Researcher: The target is a bacterial DUF2283 domain-containing protein.

Target sequence: MQITYDREVDALYIRFLKATVTTREVAEGIAVDYAADGRVAGIEILDANKRLKDLEVLRHVVFEETGPDTSTPT

Starting nanobody: QVQLVESGGGLVQPGGSLRLSCAASGFPFSRFNMGWFRQDPGKEREFVAALSASGSKTAYADSVKGRFTISRDNAKNTLYLQMNNPKPEDTAVYYCARYLPGLLDDDTDSVLYWGQGTQVTVSS

Co-folded model of the target and the binder:
């Protein structure tokens, strides 16, 4: 996963895979890029500071993997 | 739908000039870094020039420095390549490129969208 940010124009991109894409705007300033097989290849966010209250969250990514029984520890 | 449409190609004599245009639509053109690449048949695409969204940063391949100028008109959603003093080795298909946000380099993997290309032929 590659995250790129352009400070000059306040544009954010999240890339999940390298593919030829078709872009679909899903909301103002937010678009999803699809690969030919329908997989999500990336997400474009324009005016990222406006749409995300604090871009600092991108520096503190937590990936929590969930399983069938996340309550196992009693 | 994102579209990049190149035009302005054709036959040019050495020492002449030619200006390529890339008309962009379907995205906020002024928010994206853009570039020009070129390709001979059977070879990989070669970097020519890149220009930042605001136009404040440029990069050129060494082979074209001082001869080619990249520019943009954000009001017209158009990217340009002014080709002065073209040489026979500049003969290629020229492609307009839209970079991933924040990337501006000679790597084809940094490009998200390509145009269909326009042929430039420099007579010898």
């Amino acid at each position: 996963m590659q995250i790129t940010y352009d400070r000059e124009v306040d544009a954010l991109y999240i890339r999940f895979l390298k593919a030829t894409v078709t872009t679909r705007e899903v909301a103002e300033g937010i678009a999803v890029d699809y690969a030919a097989d329908g997989r999500v290849a990336g997400i474009e966010i324009l005016d990222a500071n406006k749409r995300l209250k604090d871009l600092e969250v991108l520096r503190h990514v937590v990936f929590e993997e969930t399983g069938p029984d996340t309550s196992t520890p009693t | 739908q994102v579209q990049l449409v190149e035009s302005g190609g054709g036959l040019v004599q050495p020492g002449g000039s030619l200006r390529l245009s890339c008309a962009a639509s379907g995205f906020p053109f002024s928010r994206f870094n853009m570039g020009w690449f070129r390709q001979d048949p059977g070879k990989e695409r070669e970097f020519v020039a890149a220009l930042s969204a605001s136009g404040s940063k440029t990069a050129y391949a060494d082979s074209v420095k001082g001869r080619f100028t990249i520019s943009r008109d954000n009001a017209k959603n158009t990217l340009y390549l002014q080709m002065n003093n073209p040489k026979p080795e500049d003969t290629a298909v020229y492609y307009c490129a839209r970079y991933l946000p924040g990337l501006l380099d000679d790597d084809t993997d940094s490009v998200l969208y390509w145009g269909q290309g326009t042929q430039v032929t420099v007579s010898s």

Modeller: All structures and effects on binding here are computed, with nothing measured in an assay.

Researcher: The first step pairs Ser30Asn with Leu100Ile, numbering sequentially along each chain. In CDR1, Ser30 grazes target Val9; in CDR3, Leu100 rests against target Tyr13 and Arg15. Is this a predicted upgrade over the starting design?

Modeller: Yes, a predicted upgrade, and it becomes the reference. Both new residues keep the old contacts. Isoleucine branches nearer the backbone and may steady the loop, but neither mutation can be credited alone.

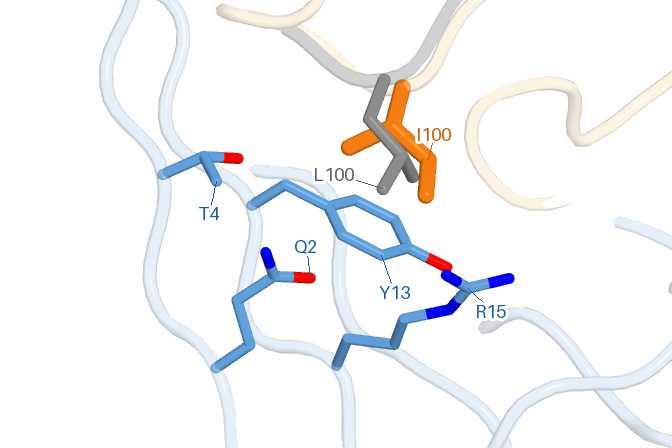
Leu100Ile near target Tyr13 and Arg15, with the old side chain gray, the new one orange and target residues blue. Each close-up shows one of several predicted models, with close polar atoms joined by dashes; a bond that most other predictions lack is treated as absent in the text.

Researcher: Take Ser56Asn with Leu112His. Ser56 in CDR2 hydrogen-bonds to target Glu8, and Leu112 in CDR3 lies against target Tyr13 and Val21. Where does this variant stand in predicted binding?

Modeller: Far behind the reference. Asn56 loses the hydrogen bond, and His112 leaves the hydrophobic pair to bond with target Thr23. New polar contacts apparently cannot repay those losses.

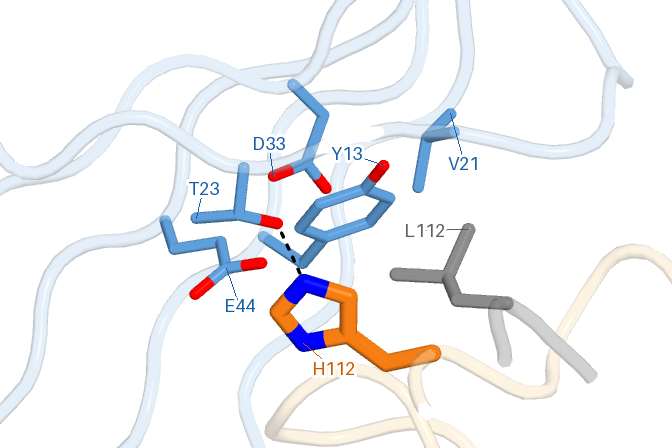
Leu112His with target Tyr13, Val21 and Thr23.

Researcher: Do Phe32Ala and Ile100Ser impair binding? Phe32 in CDR1 brushes target Glu44 and Leu46, while Ile100 covers target Tyr13 and Arg15.

Modeller: Yes, predicted binding is severely impaired. No reliable complex emerges, so there are no contacts to read. Shrinking two hydrophobic side chains probably leaves too little surface to bury.

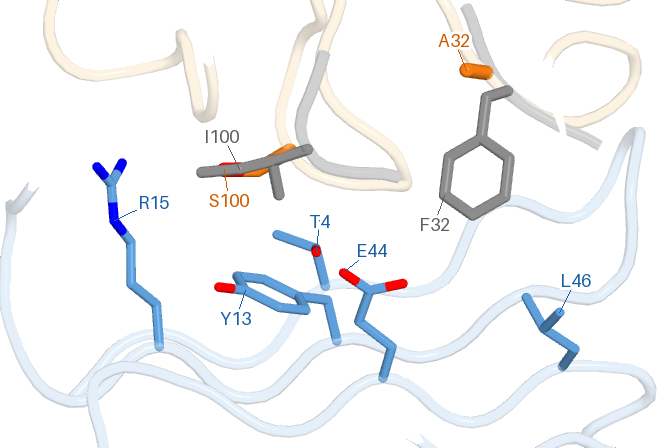
Ile100Ser and Phe32Ala with target Tyr13, Arg15, Glu44 and Leu46.

Researcher: Ser54 in CDR2 hydrogen-bonds to target Glu8. Tyr113 in CDR3 leans on target Val21 and hydrogen-bonds to target Thr23. Do Ser54Pro and Tyr113Phe bring a gain of affinity?

Modeller: Yes, predicted affinity improves, and this is the new reference. Pro54 sits against target Glu8, and Phe113 only skims target Val21. Their hydrogen bonds go, but binder Arg98 now bonds to target Thr23, binder Leu112 pairs backbones with target Val21, and binder Phe32 settles against target Glu44. Better seating of these neighbours may explain the gain.

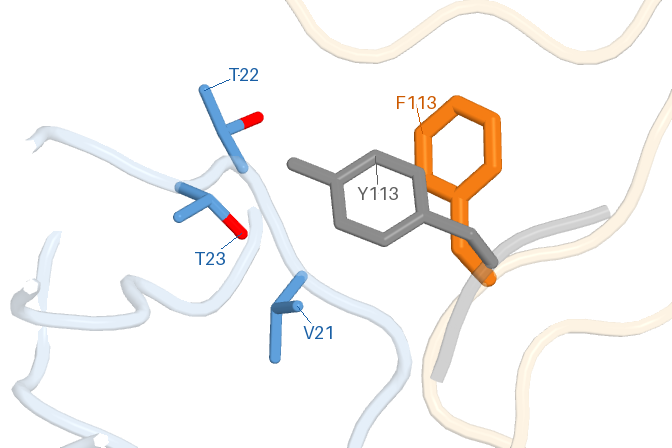
Tyr113Phe with target Val21 and Thr23.

Researcher: Do Ala53Gly and Ile100Thr compromise recognition? Ala53 in CDR2 touches target Val9, and Ile100 spans target Tyr13 and Arg15.

Modeller: Yes, predicted recognition suffers greatly. Gly53 has no lasting contact, and Thr100 keeps target Tyr13 but loses Arg15. Threonine branches like isoleucine but is smaller and polar, so branching alone may be insufficient.

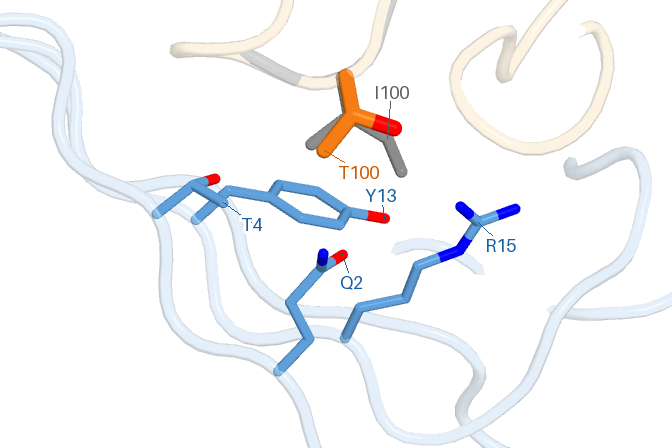
Ile100Thr with target Tyr13 and Arg15.

Researcher: Lys57 in CDR2 grazes target Glu8, while Leu112 contacts target Tyr13 and Val21. With Lys57Asn and Leu112Tyr, is binding tighter or looser?

Modeller: Much looser, by prediction. Asn57 stays peripheral. Tyr112 keeps the leucine's contacts, reaches target Asp33 and hydrogen-bonds to target Glu44, while binder Arg98 loses target Thr23. The contacts do not explain so large a fall.

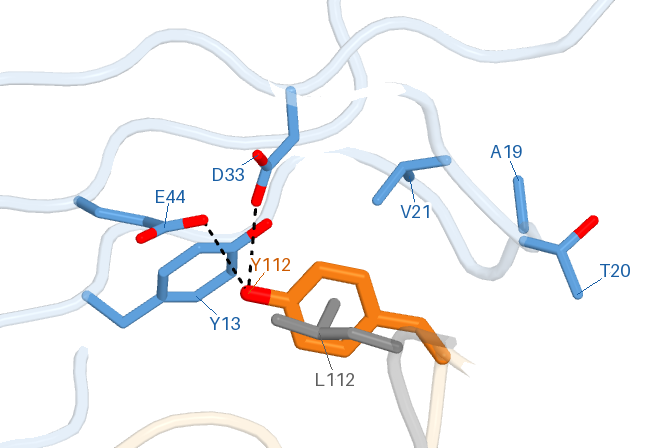
Leu112Tyr with target Tyr13, Val21, Asp33 and Glu44.

Researcher: Now Lys57His, beside target Glu8, with Pro101Gln. Pro101 in CDR3 nestles against target Ala11 and Tyr13, and its backbone hydrogen-bonds to target Thr4. Is that an upgrade?

Modeller: No, a steep predicted downgrade, with no dependable bound arrangement. Proline's compact, rigid ring may both fit this patch and shape the loop, though the histidine could share the blame.

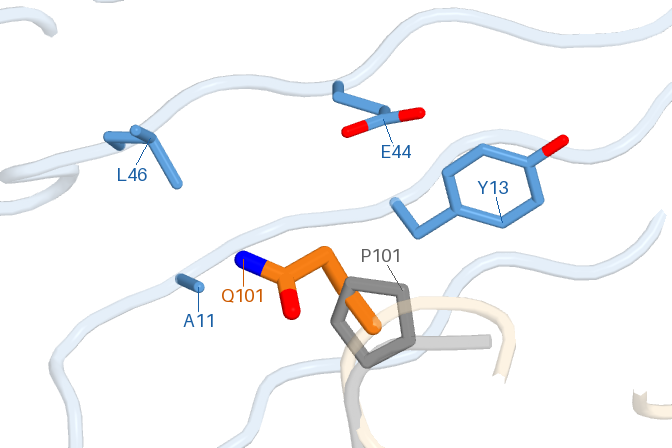
Pro101Gln with target Ala11 and Tyr13.

Researcher: Where does Ser52Gly with Ile100Thr stand? Ser52 in CDR2 lightly touches target Glu8, and Ile100 lies on target Tyr13 and Arg15.

Modeller: Far behind the reference in predicted binding, and its placement is uncertain. Two poor variants share Thr100, which casts suspicion on it, but each also adds a glycine that could loosen CDR2.

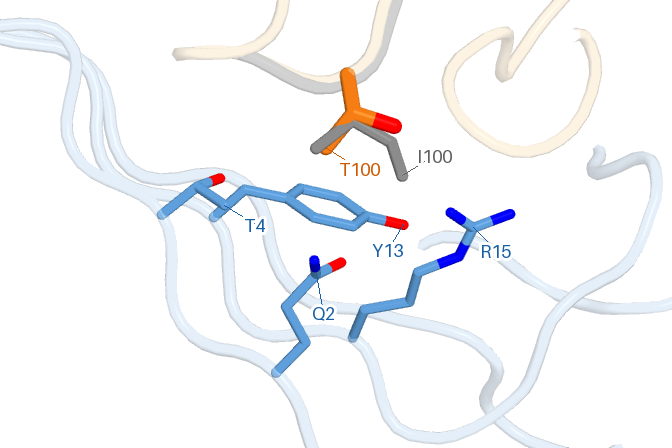
Ile100Thr beside target Thr4, Tyr13 and Arg15.

Researcher: In CDR3, Gly102 skims target Tyr5 and Asp6. Asp109 has a backbone hydrogen bond with target Arg15 and a salt bridge with target Lys18. Do Gly102Ser and Asp109Glu impair binding?

Modeller: Yes, heavily, in the prediction. Ser102 hydrogen-bonds to target Thr4 and presses on Tyr5 and Asp6, while Glu109 loses the salt bridge. The binder shifts, and its Pro28 and Arg31 leave target Leu46. Making room for a side chain at 102 may displace the whole interface.

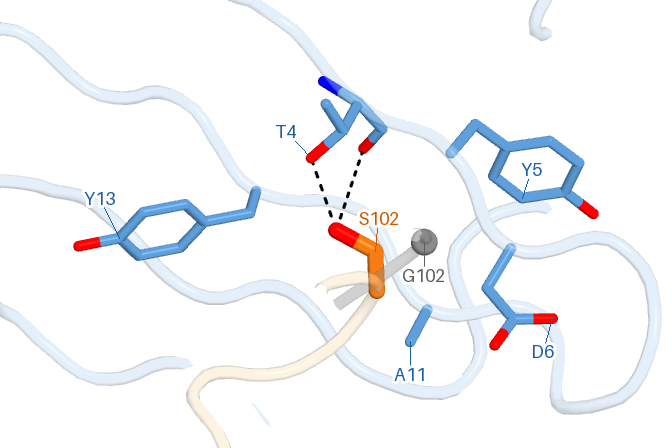
Gly102Ser with target Thr4, Tyr5 and Asp6.

Researcher: Do Phe32Lys and Asp109Gln raise affinity? Phe32 rests on target Glu44 and Leu46, and Asp109 engages target Arg15 and Lys18.

Modeller: No, predicted affinity drops sharply. Lys32 forms a salt bridge with target Glu44 but gives up Leu46. Neutral Gln109 keeps the backbone bond and loses target Lys18. The new charge pair seems a poor exchange for the lost packing.

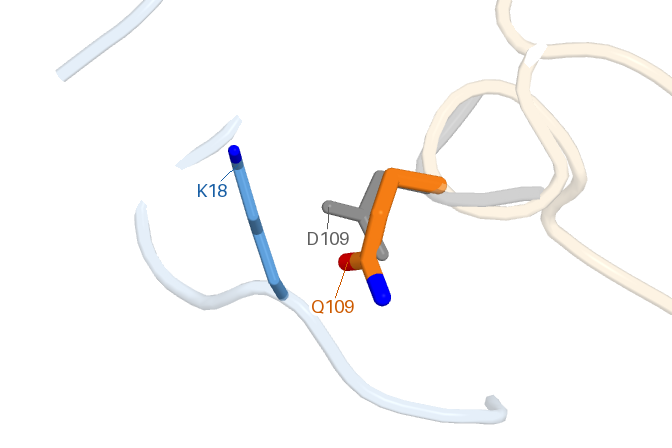
Asp109Gln with target Lys18.

Researcher: Pro28 in CDR1 meets target Leu46, and Ile100 meets target Tyr13 and Arg15. Do Pro28Thr and Ile100Leu compromise recognition?

Modeller: Yes, predicted recognition is weaker. Both keep their partners, and Leu100 adds target Thr4, but the three neighbouring contacts gained with Pro54 and Phe113 disappear. Proline and isoleucine may hold the loops in better position; their separate shares are unknown.

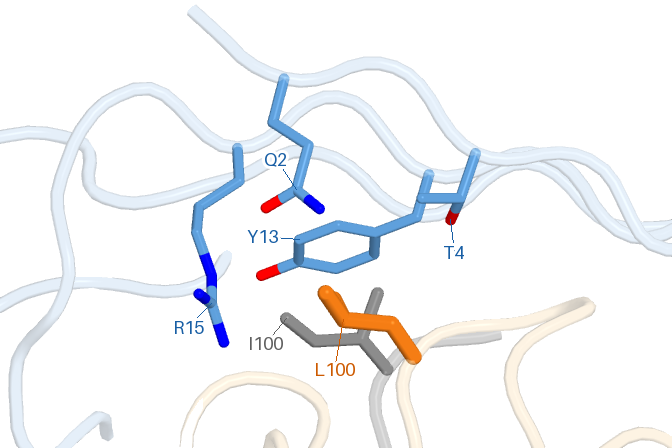
Ile100Leu with target Thr4, Tyr13 and Arg15.

Researcher: Consider Phe32Tyr with Pro101Ile. Phe32 contacts target Glu44 and Leu46, and Pro101 contacts target Thr4, Ala11 and Tyr13. Tighter or looser?

Modeller: Far looser is the prediction, without a trustworthy complex. Isoleucine keeps position 101 hydrophobic, so proline's shape may be what counts, unless the added hydroxyl at 32 is responsible.

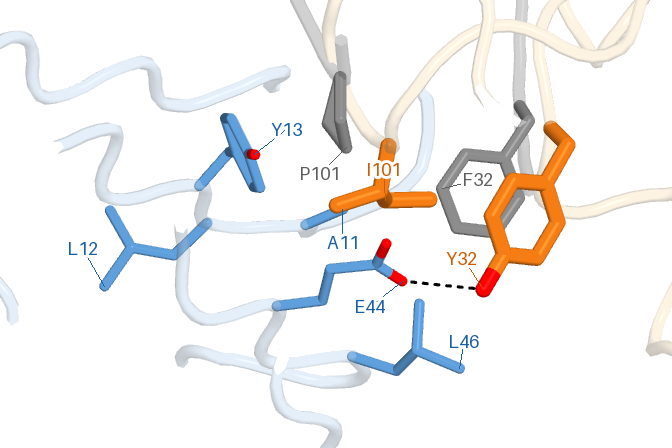
Pro101Ile and Phe32Tyr with target Ala11, Tyr13, Glu44 and Leu46.

Researcher: Arg31 in CDR1 lies along target Leu46 and forms a salt bridge with target Asp47, while Phe32 covers target Glu44 and Leu46. Are Arg31Ser and Phe32Ile an upgrade?

Modeller: No, a major predicted downgrade, and the binder finds no convincing position. Serine lacks arginine's reach and charge, and isoleucine lacks the flat ring, so CDR1 plausibly loses its hold.

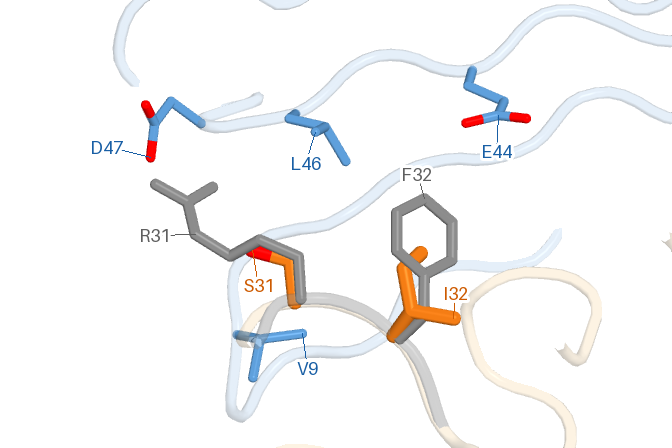
Arg31Ser and Phe32Ile with target Glu44, Leu46 and Asp47.

Researcher: Lys57 just reaches target Glu8, and Gly102 passes close to target Tyr5 and Asp6. Where do Lys57Glu and Gly102Arg leave the binder?

Modeller: Far behind the reference in modelled binding. Glu57 makes no stable contact and may be repelled by target Glu8. Arg102 lies against target Tyr5 and Asp6, but binder Leu103 loses target Thr4. As with serine, a side chain at 102 seems to disturb other contacts.

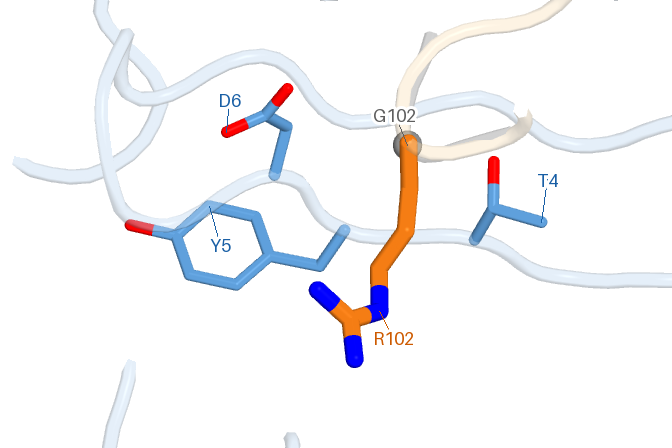
Gly102Arg with target Thr4, Tyr5 and Asp6.

Researcher: Do Ser56Ala and Leu112Gly impair binding? Ser56 hydrogen-bonds to target Glu8, and Leu112 sits against target Tyr13 and Val21.

Modeller: Yes, predicted binding is badly impaired. Ala56 has no hydroxyl to offer, Gly112 only grazes target Val21 and Thr23, and the binder shifts. Two anchors have probably gone at once.

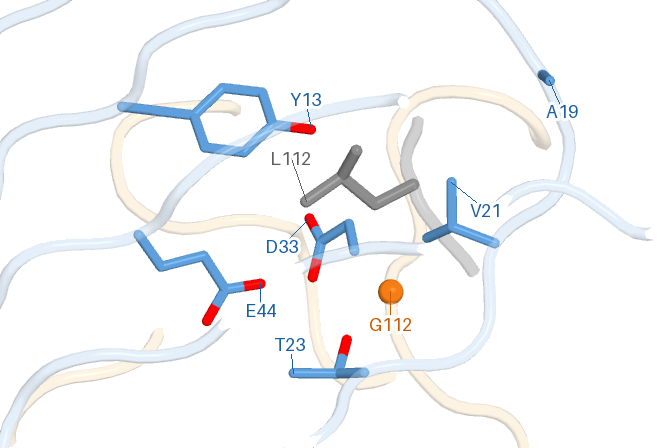
Leu112Gly with target Tyr13, Val21 and Thr23.

Researcher: Do Phe32Asn and Leu112Val give a gain of affinity? Phe32 touches target Glu44 and Leu46, and Leu112 touches target Tyr13 and Val21.

Modeller: No, predicted affinity falls steeply, and no credible complex forms. Asparagine is a polar substitute for the ring, and valine may be too short, but the pair cannot be disentangled.

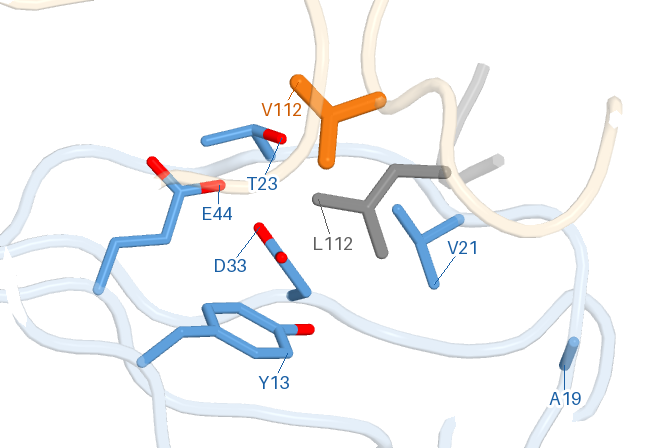
Leu112Val with target Tyr13 and Val21.

Researcher: Do Leu112Arg and Phe113Met compromise recognition? Leu112 contacts target Tyr13 and pairs backbones with target Val21, which Phe113 brushes.

Modeller: Yes, greatly, as modelled. Arg112 keeps target Tyr13 and forms salt bridges with target Asp33 and Glu44, but abandons Val21. Met113 has no persistent contact. Reaching for the acids apparently costs more than it returns.

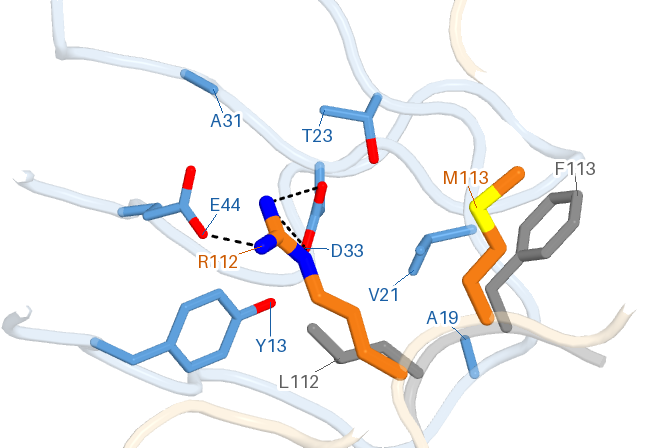
Leu112Arg and Phe113Met with target Tyr13, Val21, Asp33 and Glu44.

Researcher: In CDR3, Arg98 forms a salt bridge with target Glu44 and a hydrogen bond with target Thr23, while Leu103 rests on target Thr4. With Arg98Lys and Leu103Ile, is binding tighter or looser?

Modeller: Tighter, by prediction, so this becomes the reference. Lys98 keeps the salt bridge and Ile103 keeps target Thr4. The Thr23 bond goes, as does binder Asp109's salt bridge with target Lys18, so neither appears essential. The contacts leave the gain unexplained.

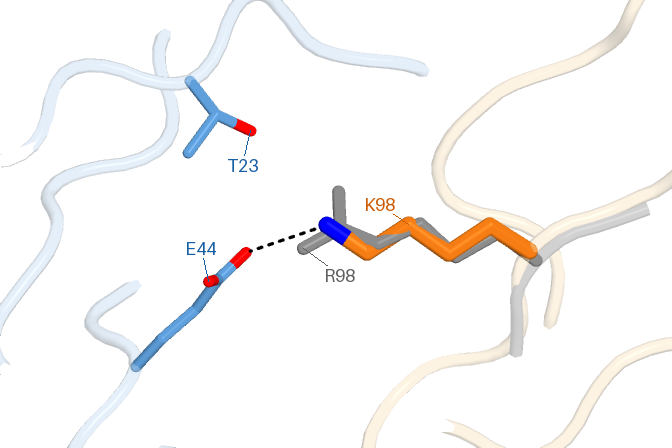
Arg98Lys with target Thr23 and Glu44.

Researcher: Which design is best overall?

Modeller: That one, carrying Ser30Asn, Ser54Pro, Arg98Lys, Leu100Ile, Leu103Ile and Tyr113Phe. It is predicted to bind far better than the starting design, with a confidently modelled interface.

Best design: QVQLVESGGGLVQPGGSLRLSCAASGFPFNRFNMGWFRQDPGKEREFVAALSAPGSKTAYADSVKGRFTISRDNAKNTLYLQMNNPKPEDTAVYYCAKYIPGILDDDTDSVLFWGQGTQVTVSS

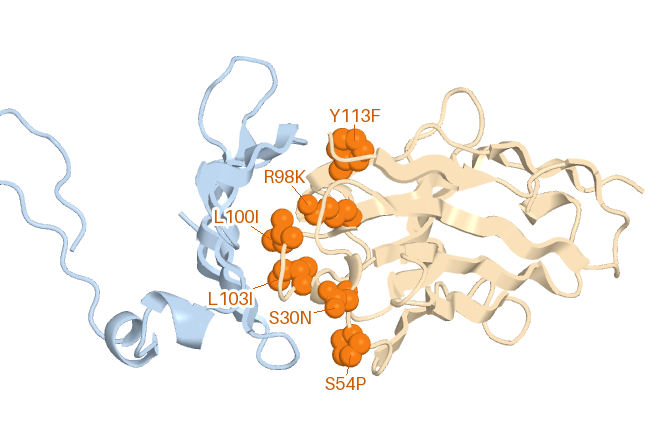
The whole final complex, with the target pale blue, the binder pale orange and side chains that differ from the start as orange spheres.

Researcher: What does this target want from a binder?

Modeller: The predictions favor a closely fitted, hydrophobic CDR3 around target Tyr13: isoleucine at binder position 100, proline at 101 and leucine at 112, which also pairs backbones with target Val21. They favor glycine at 102, isoleucine at 103 against target Thr4, a positive charge at 98 for target Glu44, and aspartate at 109 beside target Arg15 and Lys18.

In CDR1, they favor Pro28, Arg31 and Phe32 around target Leu46, with the arginine also meeting target Asp47. In CDR2, they favor Ala53 against target Val9, and Pro54 and the Ser56 hydroxyl at target Glu8.

Mutations came in pairs, so each preference is an inference. Still, the predictions argue against shrinking the hydrophobic anchors, replacing Phe32 or Pro101, adding a side chain at 102, or trading a snug nonpolar fit for extra hydrogen bonds and salt bridges.